# Antibody Fv design against a Hyphomicrobium BrnT toxin

The target was a BrnT family toxin from Hyphomicrobium, possibly one domain of the full protein.

Target sequence: MGPAKAATNVVRHGVTFERAKDVFVDQKAIEALDESSSDEERWRILGRSSAGILMVVYTERRGRIRIISARMADKRERKTYLEQE

The site spanned several strands, the edge of a helix and neighbouring loops, one of them rich in serine and acidic residues. The binder was an antibody Fv.

Starting design: VH: DVQLQESGPSLVKPSQTLSLTCSVTGDSVTSDAWSWIRKFPGNRLEYMGYVTGSGSAYYNPSLKSRISITRDTSKNQYYLDLNSVTTEDTATYYCANAALRYWGQGTLVTVSA VL: DIVLTQSPATLSVTPGNSVSLSCRASQSVDFFLHWYQQKSHESPRLLIKYARVLMSGIPSRFRGRGRGTRFRLSINSVETEDFGMYFCQQKLSRNWTFGGGTKLEIK

The two are predicted to dock like this:
Amino acid sequence: MGPAKAATNVVRHGVTFERAKDVFVDQKAIEALDESSSDEERWRILGRSSAGILMVVYTERRGRIRIISARMADKRERKTYLEQE
Amino acid sequence: DVQLQESGPSLVKPSQTLSLTCSVTGDSVTSDAWSWIRKFPGNRLEYMGYVTGSGSAYYNPSLKSRISITRDTSKNQYYLDLNSVTTEDTATYYCANAALRYWGQGTLVTVSA
Amino acid sequence: DIVLTQSPATLSVTPGNSVSLSCRASQSVDFFLHWYQQKSHESPRLLIKYARVLMSGIPSRFRGRGRGTRFRLSINSVETEDFGMYFCQQKLSRNWTFGGGTKLEIK
Repeated sequence: MGPAKAATNVVRHGVTFERAKDVFVDQKAIEALDESSSDEERWRILGRSSAGILMVVYTERRGRIRIISARMADKRERKTYLEQE
Repeated sequence: DVQLQESGPSLVKPSQTLSLTCSVTGDSVTSDAWSWIRKFPGNRLEYMGYVTGSGSAYYNPSLKSRISITRDTSKNQYYLDLNSVTTEDTATYYCANAALRYWGQGTLVTVSA
Repeated sequence: DIVLTQSPATLSVTPGNSVSLSCRASQSVDFFLHWYQQKSHESPRLLIKYARVLMSGIPSRFRGRGRGTRFRLSINSVETEDFGMYFCQQKLSRNWTFGGGTKLEIK
């Protein structure tokens, strides 16, 4: 993945952009389409990183991935991730 | 454990509307977006479109004038309607989530006079 | 639309030998290229996401690589259960597209 462009990557609860990218290599990450508009889809990825289990929201724009937000998973999200088999 | 199952007719006459249902269990239809994909004779796959949990839809431009994808949150189902079918619409139709991780078994629909 | 060209169309192999399947995109899809296996009478199965990430439960003899426009799926020491169709798919840009497939068959 190249450097993220345009949209501000929001650092939340100690999560950096570099750690947010870890979710894309997680074999067990849970992905869902969060919402779409006429111009883009927004995806949620719940996955493991070096900082713990993260919820990352991203979109595609102009052929590039843009991370919109990243945060630590909450208790329910963490349970969902850990209980998948 | 998410499971999807297609249902609907296996034979449709030309010019009619092909209507299929996908039943979703193990997840709410509102928590993801849900896709229709078809496989033609000769093993070509075509992504047809999706509907989101809120009811917004995206359609493959090649189908846009003929396709509708909708959902019913109370039944936990989503639907494909493909209008004005021809024999070229003969295919196996699959439902799947947006990430294409969970797939139904597929249903063969033949368009024939 | 982004066209994905898979080659070869058919690949005949004796079990135990290794193979490599190609997928080429008409424009960059970065790492947003996914691989599916479809055996006879089954639904497609996601094997590899994001070009190189093996899905849980997929044997380690499968390996994906590539980024941008050129991608490969390799299978070390093909087993009899590996025969079937293999498709690449991009989900970076609308309209999401599949390659034409490679049929892996017994020699």

All structures and binding outcomes here were predicted by computer, and none came from an experiment. The prefixes H: and L: mark the binder's heavy and light chains, each numbered sequentially, and residues without a prefix belong to the target. Each candidate was made from, and compared with, the template, meaning the best design up to that point.

In the starting model, the heavy chain lay around Leu33, while the light chain reached from Phe24 and Gln27 across to Glu41 and Ile65.

## L:L92Y

L:L92Y, in CDR-L3, was predicted to destabilize the complex severely. The leucine had rested against Glu60 and Gly63, but the tyrosine candidate could not be placed reliably on the target. A long, rigid ring may have been too much to fit beside this loop.

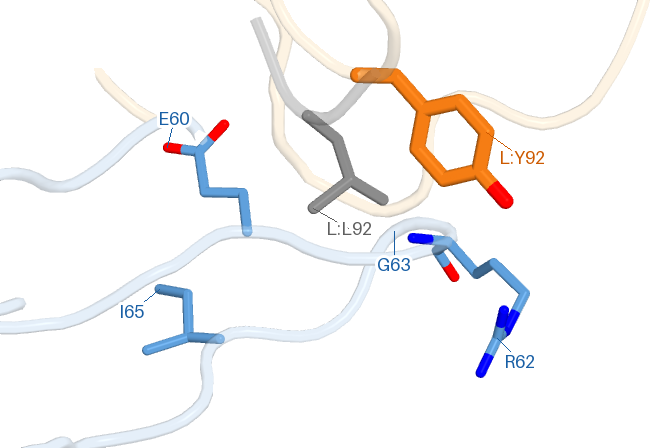
L:L92Y near Glu60, Arg62, Gly63 and Ile65, with the old side chain gray, the new one orange and target residues blue. Each close-up shows one of several predicted models, with close polar atoms joined by dashes; only those that persist from model to model count as bonds in the text.

## L:Y50F

The CDR-L2 mutation L:Y50F came out ahead in the prediction and became the template. Tyrosine had lain against Phe24 and Glu31 and hydrogen-bonded to the latter. Phenylalanine kept the packing without the bond, and L:Phe31 gained contact with Ile65. The hydroxyl may have cost more to bury than its bond repaid.

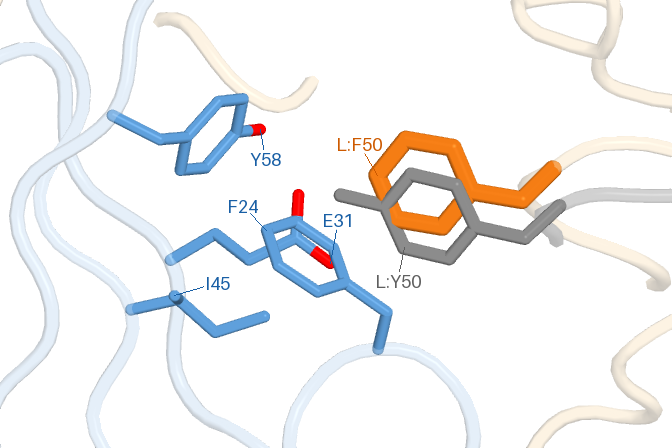
L:Y50F with Phe24, Glu31, Ile45 and Tyr58.

## L:W96F

L:W96F, in CDR-L3, was predicted to be strongly deleterious. Tryptophan had sat against Glu41 and Trp43, whereas phenylalanine left the binding mode uncertain. The smaller ring, with no polar group, was perhaps a poor neighbour for a carboxylate.

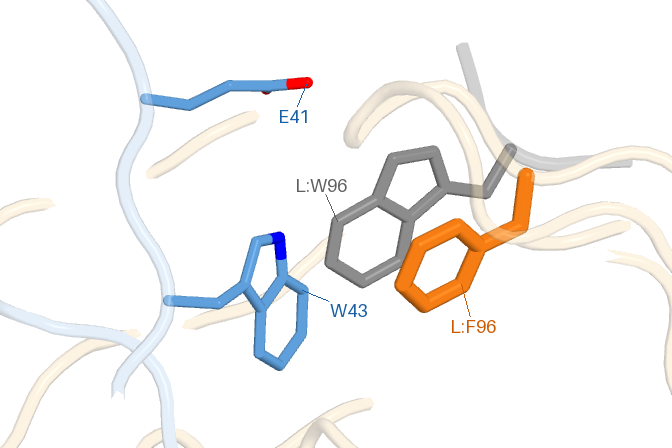
L:W96F with Glu41 and Trp43.

## L:W96K

At the same position, L:W96K was predicted to stabilize the complex and was carried forward. Lysine traded the indole's packing for a salt bridge to Glu41, which suggested that complementing this acid mattered more than having a ring.

Elsewhere, L:Phe32 met Tyr58, L:Lys49 settled against Gln27 and L:Arg94 hydrogen-bonded to Ser36. Glu31 lost its salt bridge with L:Lys49 and its contact with L:Phe50.

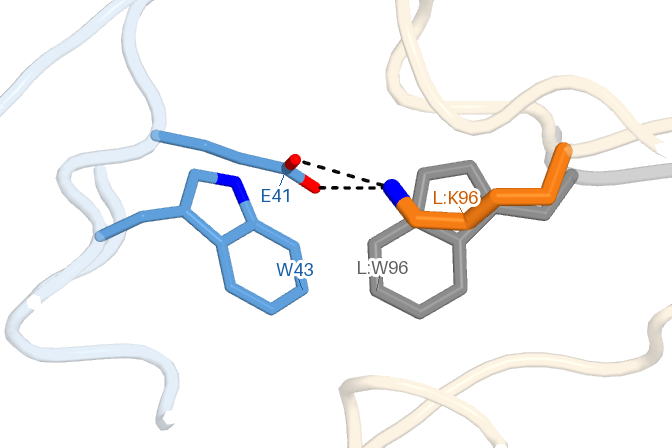
L:W96K with Glu41 and Trp43.

## H:A98D

H:A98D, in CDR-H3, came out far behind in the prediction. The alanine methyl had touched Trp43, and with aspartate no dependable arrangement of the complex emerged. Burying a charge against an indole, on an already acidic surface, was probably costly.

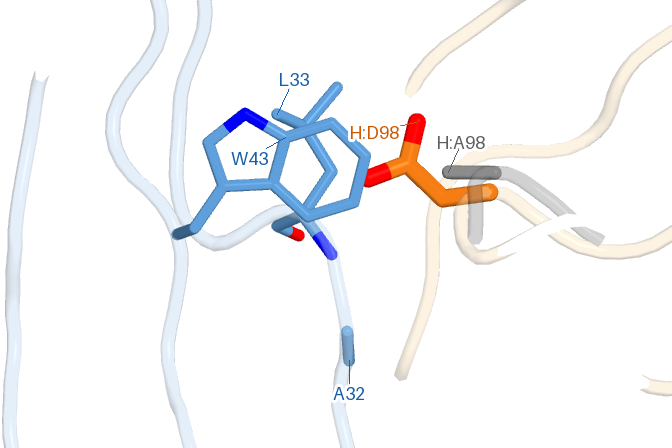
H:A98D, overlaid on the template's pose, with Ala32, Leu33 and Trp43.

## L:F31D

A large destabilization was predicted for L:F31D in CDR-L1. Phenylalanine had leaned on Ile65, while aspartate found no lasting partner. The Fv shifted, separating L:Phe32 from Tyr58 and L:Lys49 from Gln27. The ring had likely served as a hydrophobic anchor that a short, charged side chain could not replace.

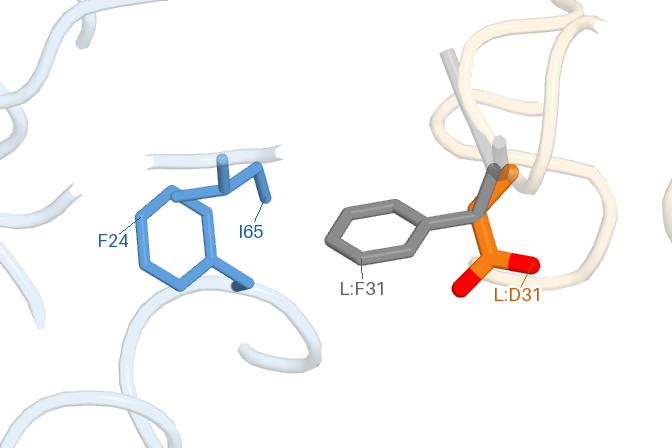
L:F31D with Phe24 and Ile65.

## H:S54K

H:S54K, in CDR-H2, was predicted to be neutral and was not kept. Serine had no persistent target contact in this template, and lysine formed a salt bridge with Glu35. An ion pair on a flexible loop may barely repay the cost of displacing water and ordering a long side chain.

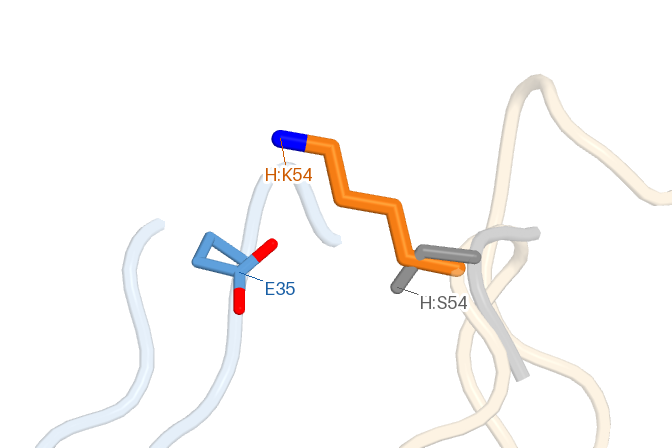
H:S54K with Glu35.

## L:K49R

The framework mutation L:K49R finished level with the template in the prediction. Lysine had hydrogen-bonded to the Asp26 backbone and lain along Gln27. Arginine kept that bond, added one to the Ala29 backbone and moved its packing to Ala29, apparently an even exchange.

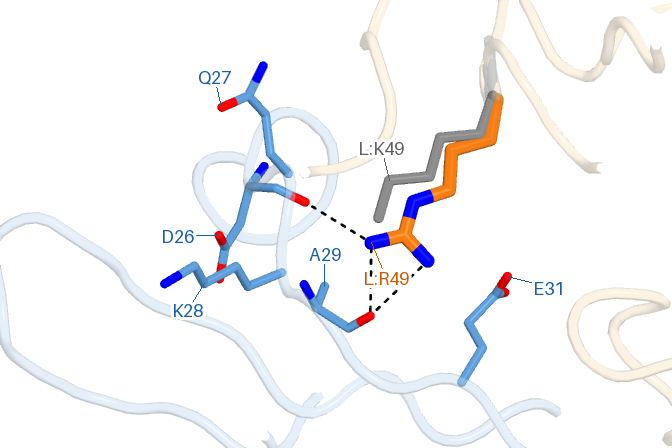
L:K49R with Asp26, Gln27, Lys28, Ala29 and Glu31.

## L:V53W

L:V53W, in CDR-L2, was predicted to be highly deleterious. Valine had nestled against Val25 and Gln27, but tryptophan retained only Val25. The indole was probably too bulky for a spot that suited a compact, branched side chain.

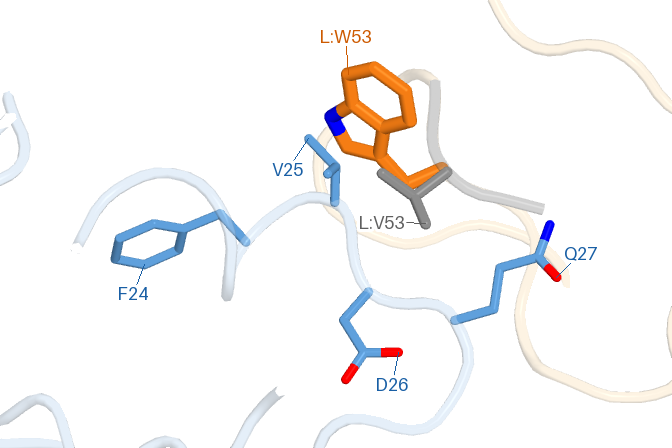
L:V53W with Phe24, Val25, Asp26 and Gln27.

## L:R94F

For L:R94F in CDR-L3, the predicted effect was neutral, and the template stood. Arginine had made a salt bridge with Glu41 and hydrogen bonds to Ser36 and the backbone of Ser37 and Ser38. Phenylalanine instead lay across Asp39, Glu40 and Glu41, while L:Phe31 lost Ile65. Broad contact by the ring may have offset the missing polar network.

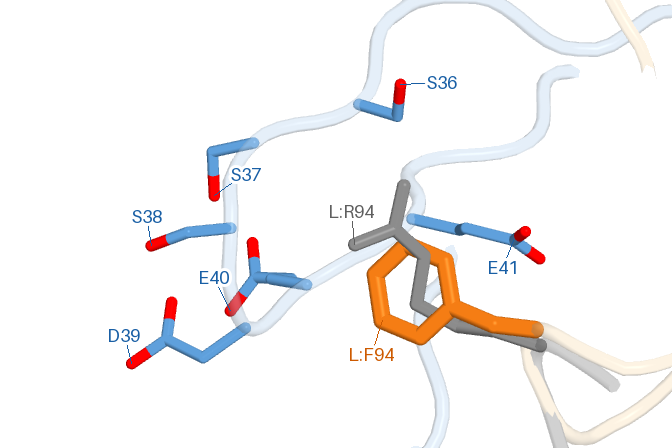
L:R94F with the loop from Ser36 to Glu41.

## L:L54K

L:L54K, in CDR-L2, left predicted stability about the same. Both residues hydrogen-bonded to Gln27 through their own backbone, which probably explained the tolerance. H:Ala98 gained contact with Leu33 and L:Lys96 with Trp43, but the salt bridge from L:Arg94 to Glu41 was lost.

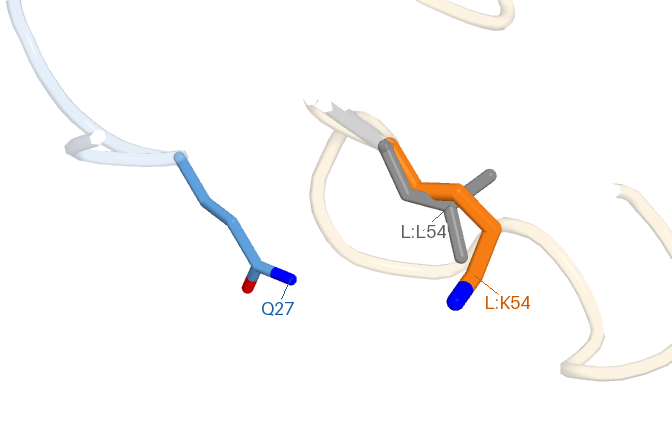
L:L54K with Gln27.

## L:K91D

The CDR-L3 mutation L:K91D was predicted to destabilize the complex greatly. Lysine had only grazed Glu31, yet the aspartate candidate had no well-defined position on the target. So light a contact did not explain the size of the loss, though repulsion from Glu31 and nearby acids was a plausible cause.

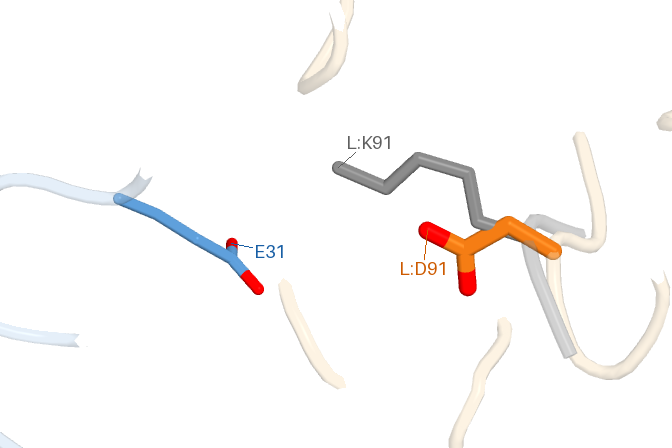
L:K91D, overlaid on the template's pose, with Glu31.

## L:L92A

L:L92A came out neither ahead nor behind in the prediction. Alanine gave up the leucine's packing against Glu60 and Gly63 and merely brushed Glu60. L:Phe32 picked up Glu60 and Arg64, and H:Ala98 picked up Leu33, possibly compensating. Position 92 seemed to tolerate trimming far better than it had the added bulk of tyrosine.

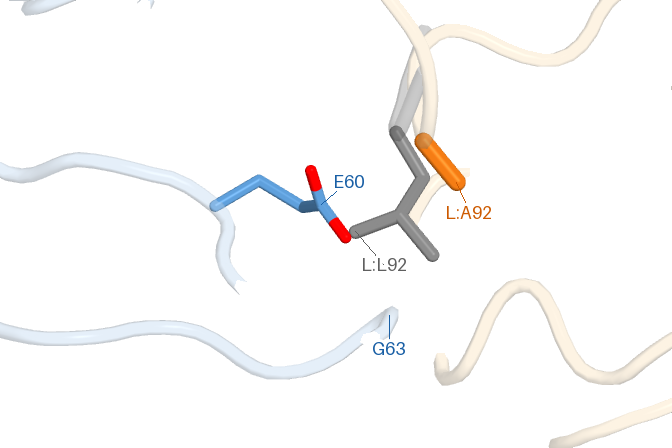
L:L92A with Glu60 and Gly63.

## L:K49F

The prediction for the framework mutation L:K49F was neutral. Phenylalanine stayed against Gln27 but could not hydrogen-bond to the Asp26 backbone. New hydrogen bonds linked H:Arg101 to Gln84 and the Ala29 backbone, and joined the backbones of L:Ser56 and Gln27. With lysine, arginine and phenylalanine faring alike, charge seemed dispensable here.

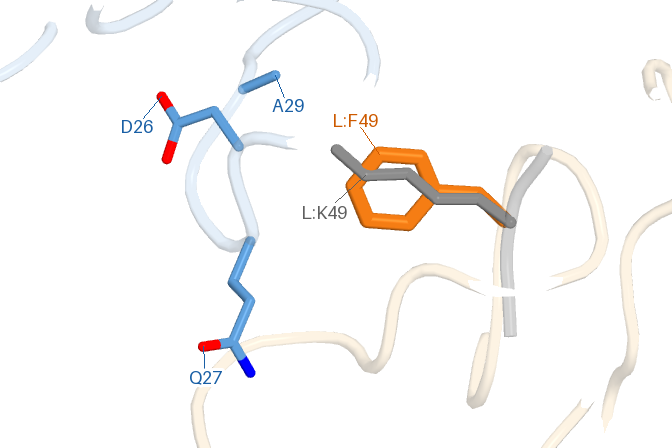
L:K49F with Asp26, Gln27 and Ala29.

## L:L92M

L:L92M made no appreciable difference to predicted binding. Methionine covered Glu60 and Gly63 as leucine had. Its flexible chain could presumably adapt to a space that the tyrosine ring could not.

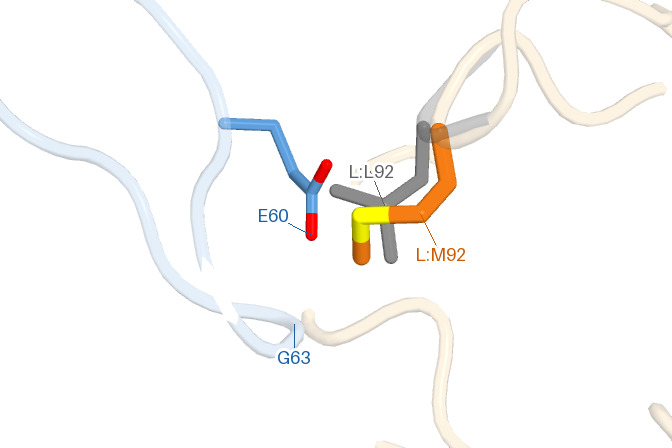
L:L92M with Glu60 and Gly63.

## L:R94M

L:R94M came out behind in the prediction. Methionine lost the arginine's hydrogen bonds and salt bridge and rested against Asp39 and Glu41. New contacts of L:Phe50 with Glu31 and L:Ser56 with Glu85 did not make up the difference. Phenylalanine had shed the same polar bonds without penalty, so methionine's narrower coverage, which missed Glu40, may have been the deciding factor.

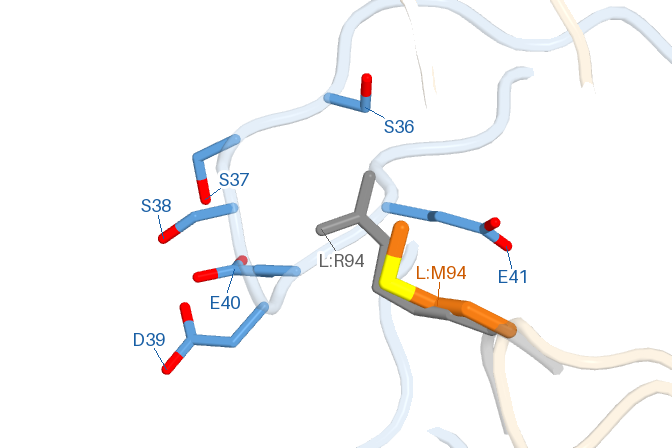
L:R94M with the loop from Ser36 to Glu41.

## L:F32L

L:F32L, in CDR-L1, was predicted to be beneficial and became the template. Phenylalanine had touched Tyr58 and Ile65. Leucine kept only Ile65, but L:Asp30 gained a hydrogen bond to that residue's backbone. The smaller hydrophobic side chain may have let the loop seat more closely against the target.

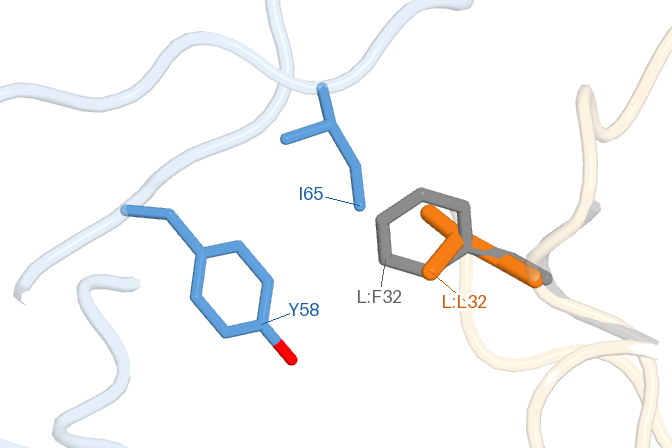
L:F32L with Tyr58 and Ile65.

## L:S93T

In CDR-L3, L:S93T was predicted to be neutral and was not adopted. Serine had just skimmed Glu41, and threonine made no sustained contact. The neighbouring L:Arg94 lost its salt bridge to Glu41 with no evident cost, again suggesting that this pairing was not essential.

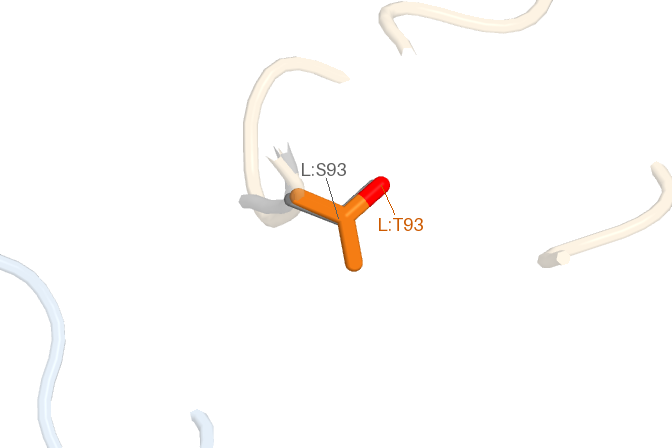
L:S93T, with no target residue close enough to be drawn.

## The final design

The best design overall carried L:F32L/L:Y50F/L:W96K. It came out far ahead of the starting design in the prediction, and its interface was modelled with confidence.

Final design: VH: DVQLQESGPSLVKPSQTLSLTCSVTGDSVTSDAWSWIRKFPGNRLEYMGYVTGSGSAYYNPSLKSRISITRDTSKNQYYLDLNSVTTEDTATYYCANAALRYWGQGTLVTVSA VL: DIVLTQSPATLSVTPGNSVSLSCRASQSVDFLLHWYQQKSHESPRLLIKFARVLMSGIPSRFRGRGRGTRFRLSINSVETEDFGMYFCQQKLSRNKTFGGGTKLEIK

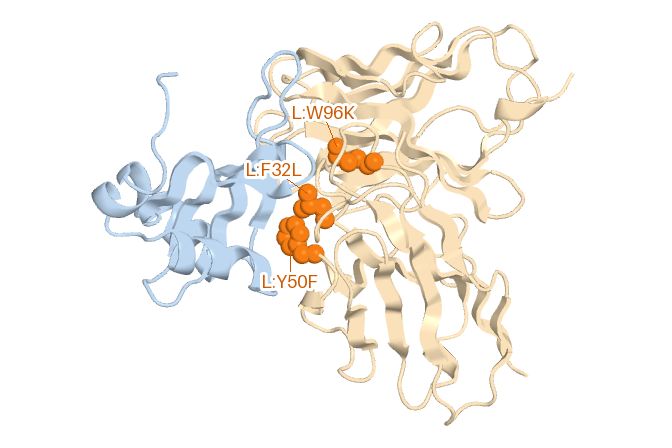
The whole final complex, with the target pale blue, the binder pale orange and side chains that differ from the start as orange spheres.

## What the predictions favored for this target

The predictions favored hydrophobic side chains over the patch formed by Phe24, Val25, Ile45 and Ile65. In the final model, L:Phe31 touched Phe24 and Ile65, L:Phe50 touched Phe24 and Ile45, L:Leu32 met Ile65, and L:Val53 met Val25 and Gln27. Fit seemed to count for more than size, since leucine outdid phenylalanine at L:32 and phenylalanine outdid tyrosine at L:50.

The acids around Trp43 were best met by positive charge from CDR-L3. L:Lys96 paired with Glu41 and L:Lys91 with Glu31, and both lay against Trp43, as did the small, nonpolar H:Ala98. At L:94, either arginine's polar network or phenylalanine's broad face suited the acidic loop, while methionine did less well. The heavy chain also contacted Leu33 through H:Asp32, H:Ala33 and H:Tyr50, though these were never varied.

The substitutions tried at L:49, L:54, L:93 and H:54 changed little, even when they added a salt bridge, and L:92 accepted alanine, leucine or methionine. The predictions argued most strongly against aspartate at L:31, L:91 or H:98, tryptophan at L:53, tyrosine at L:92 and phenylalanine at L:96.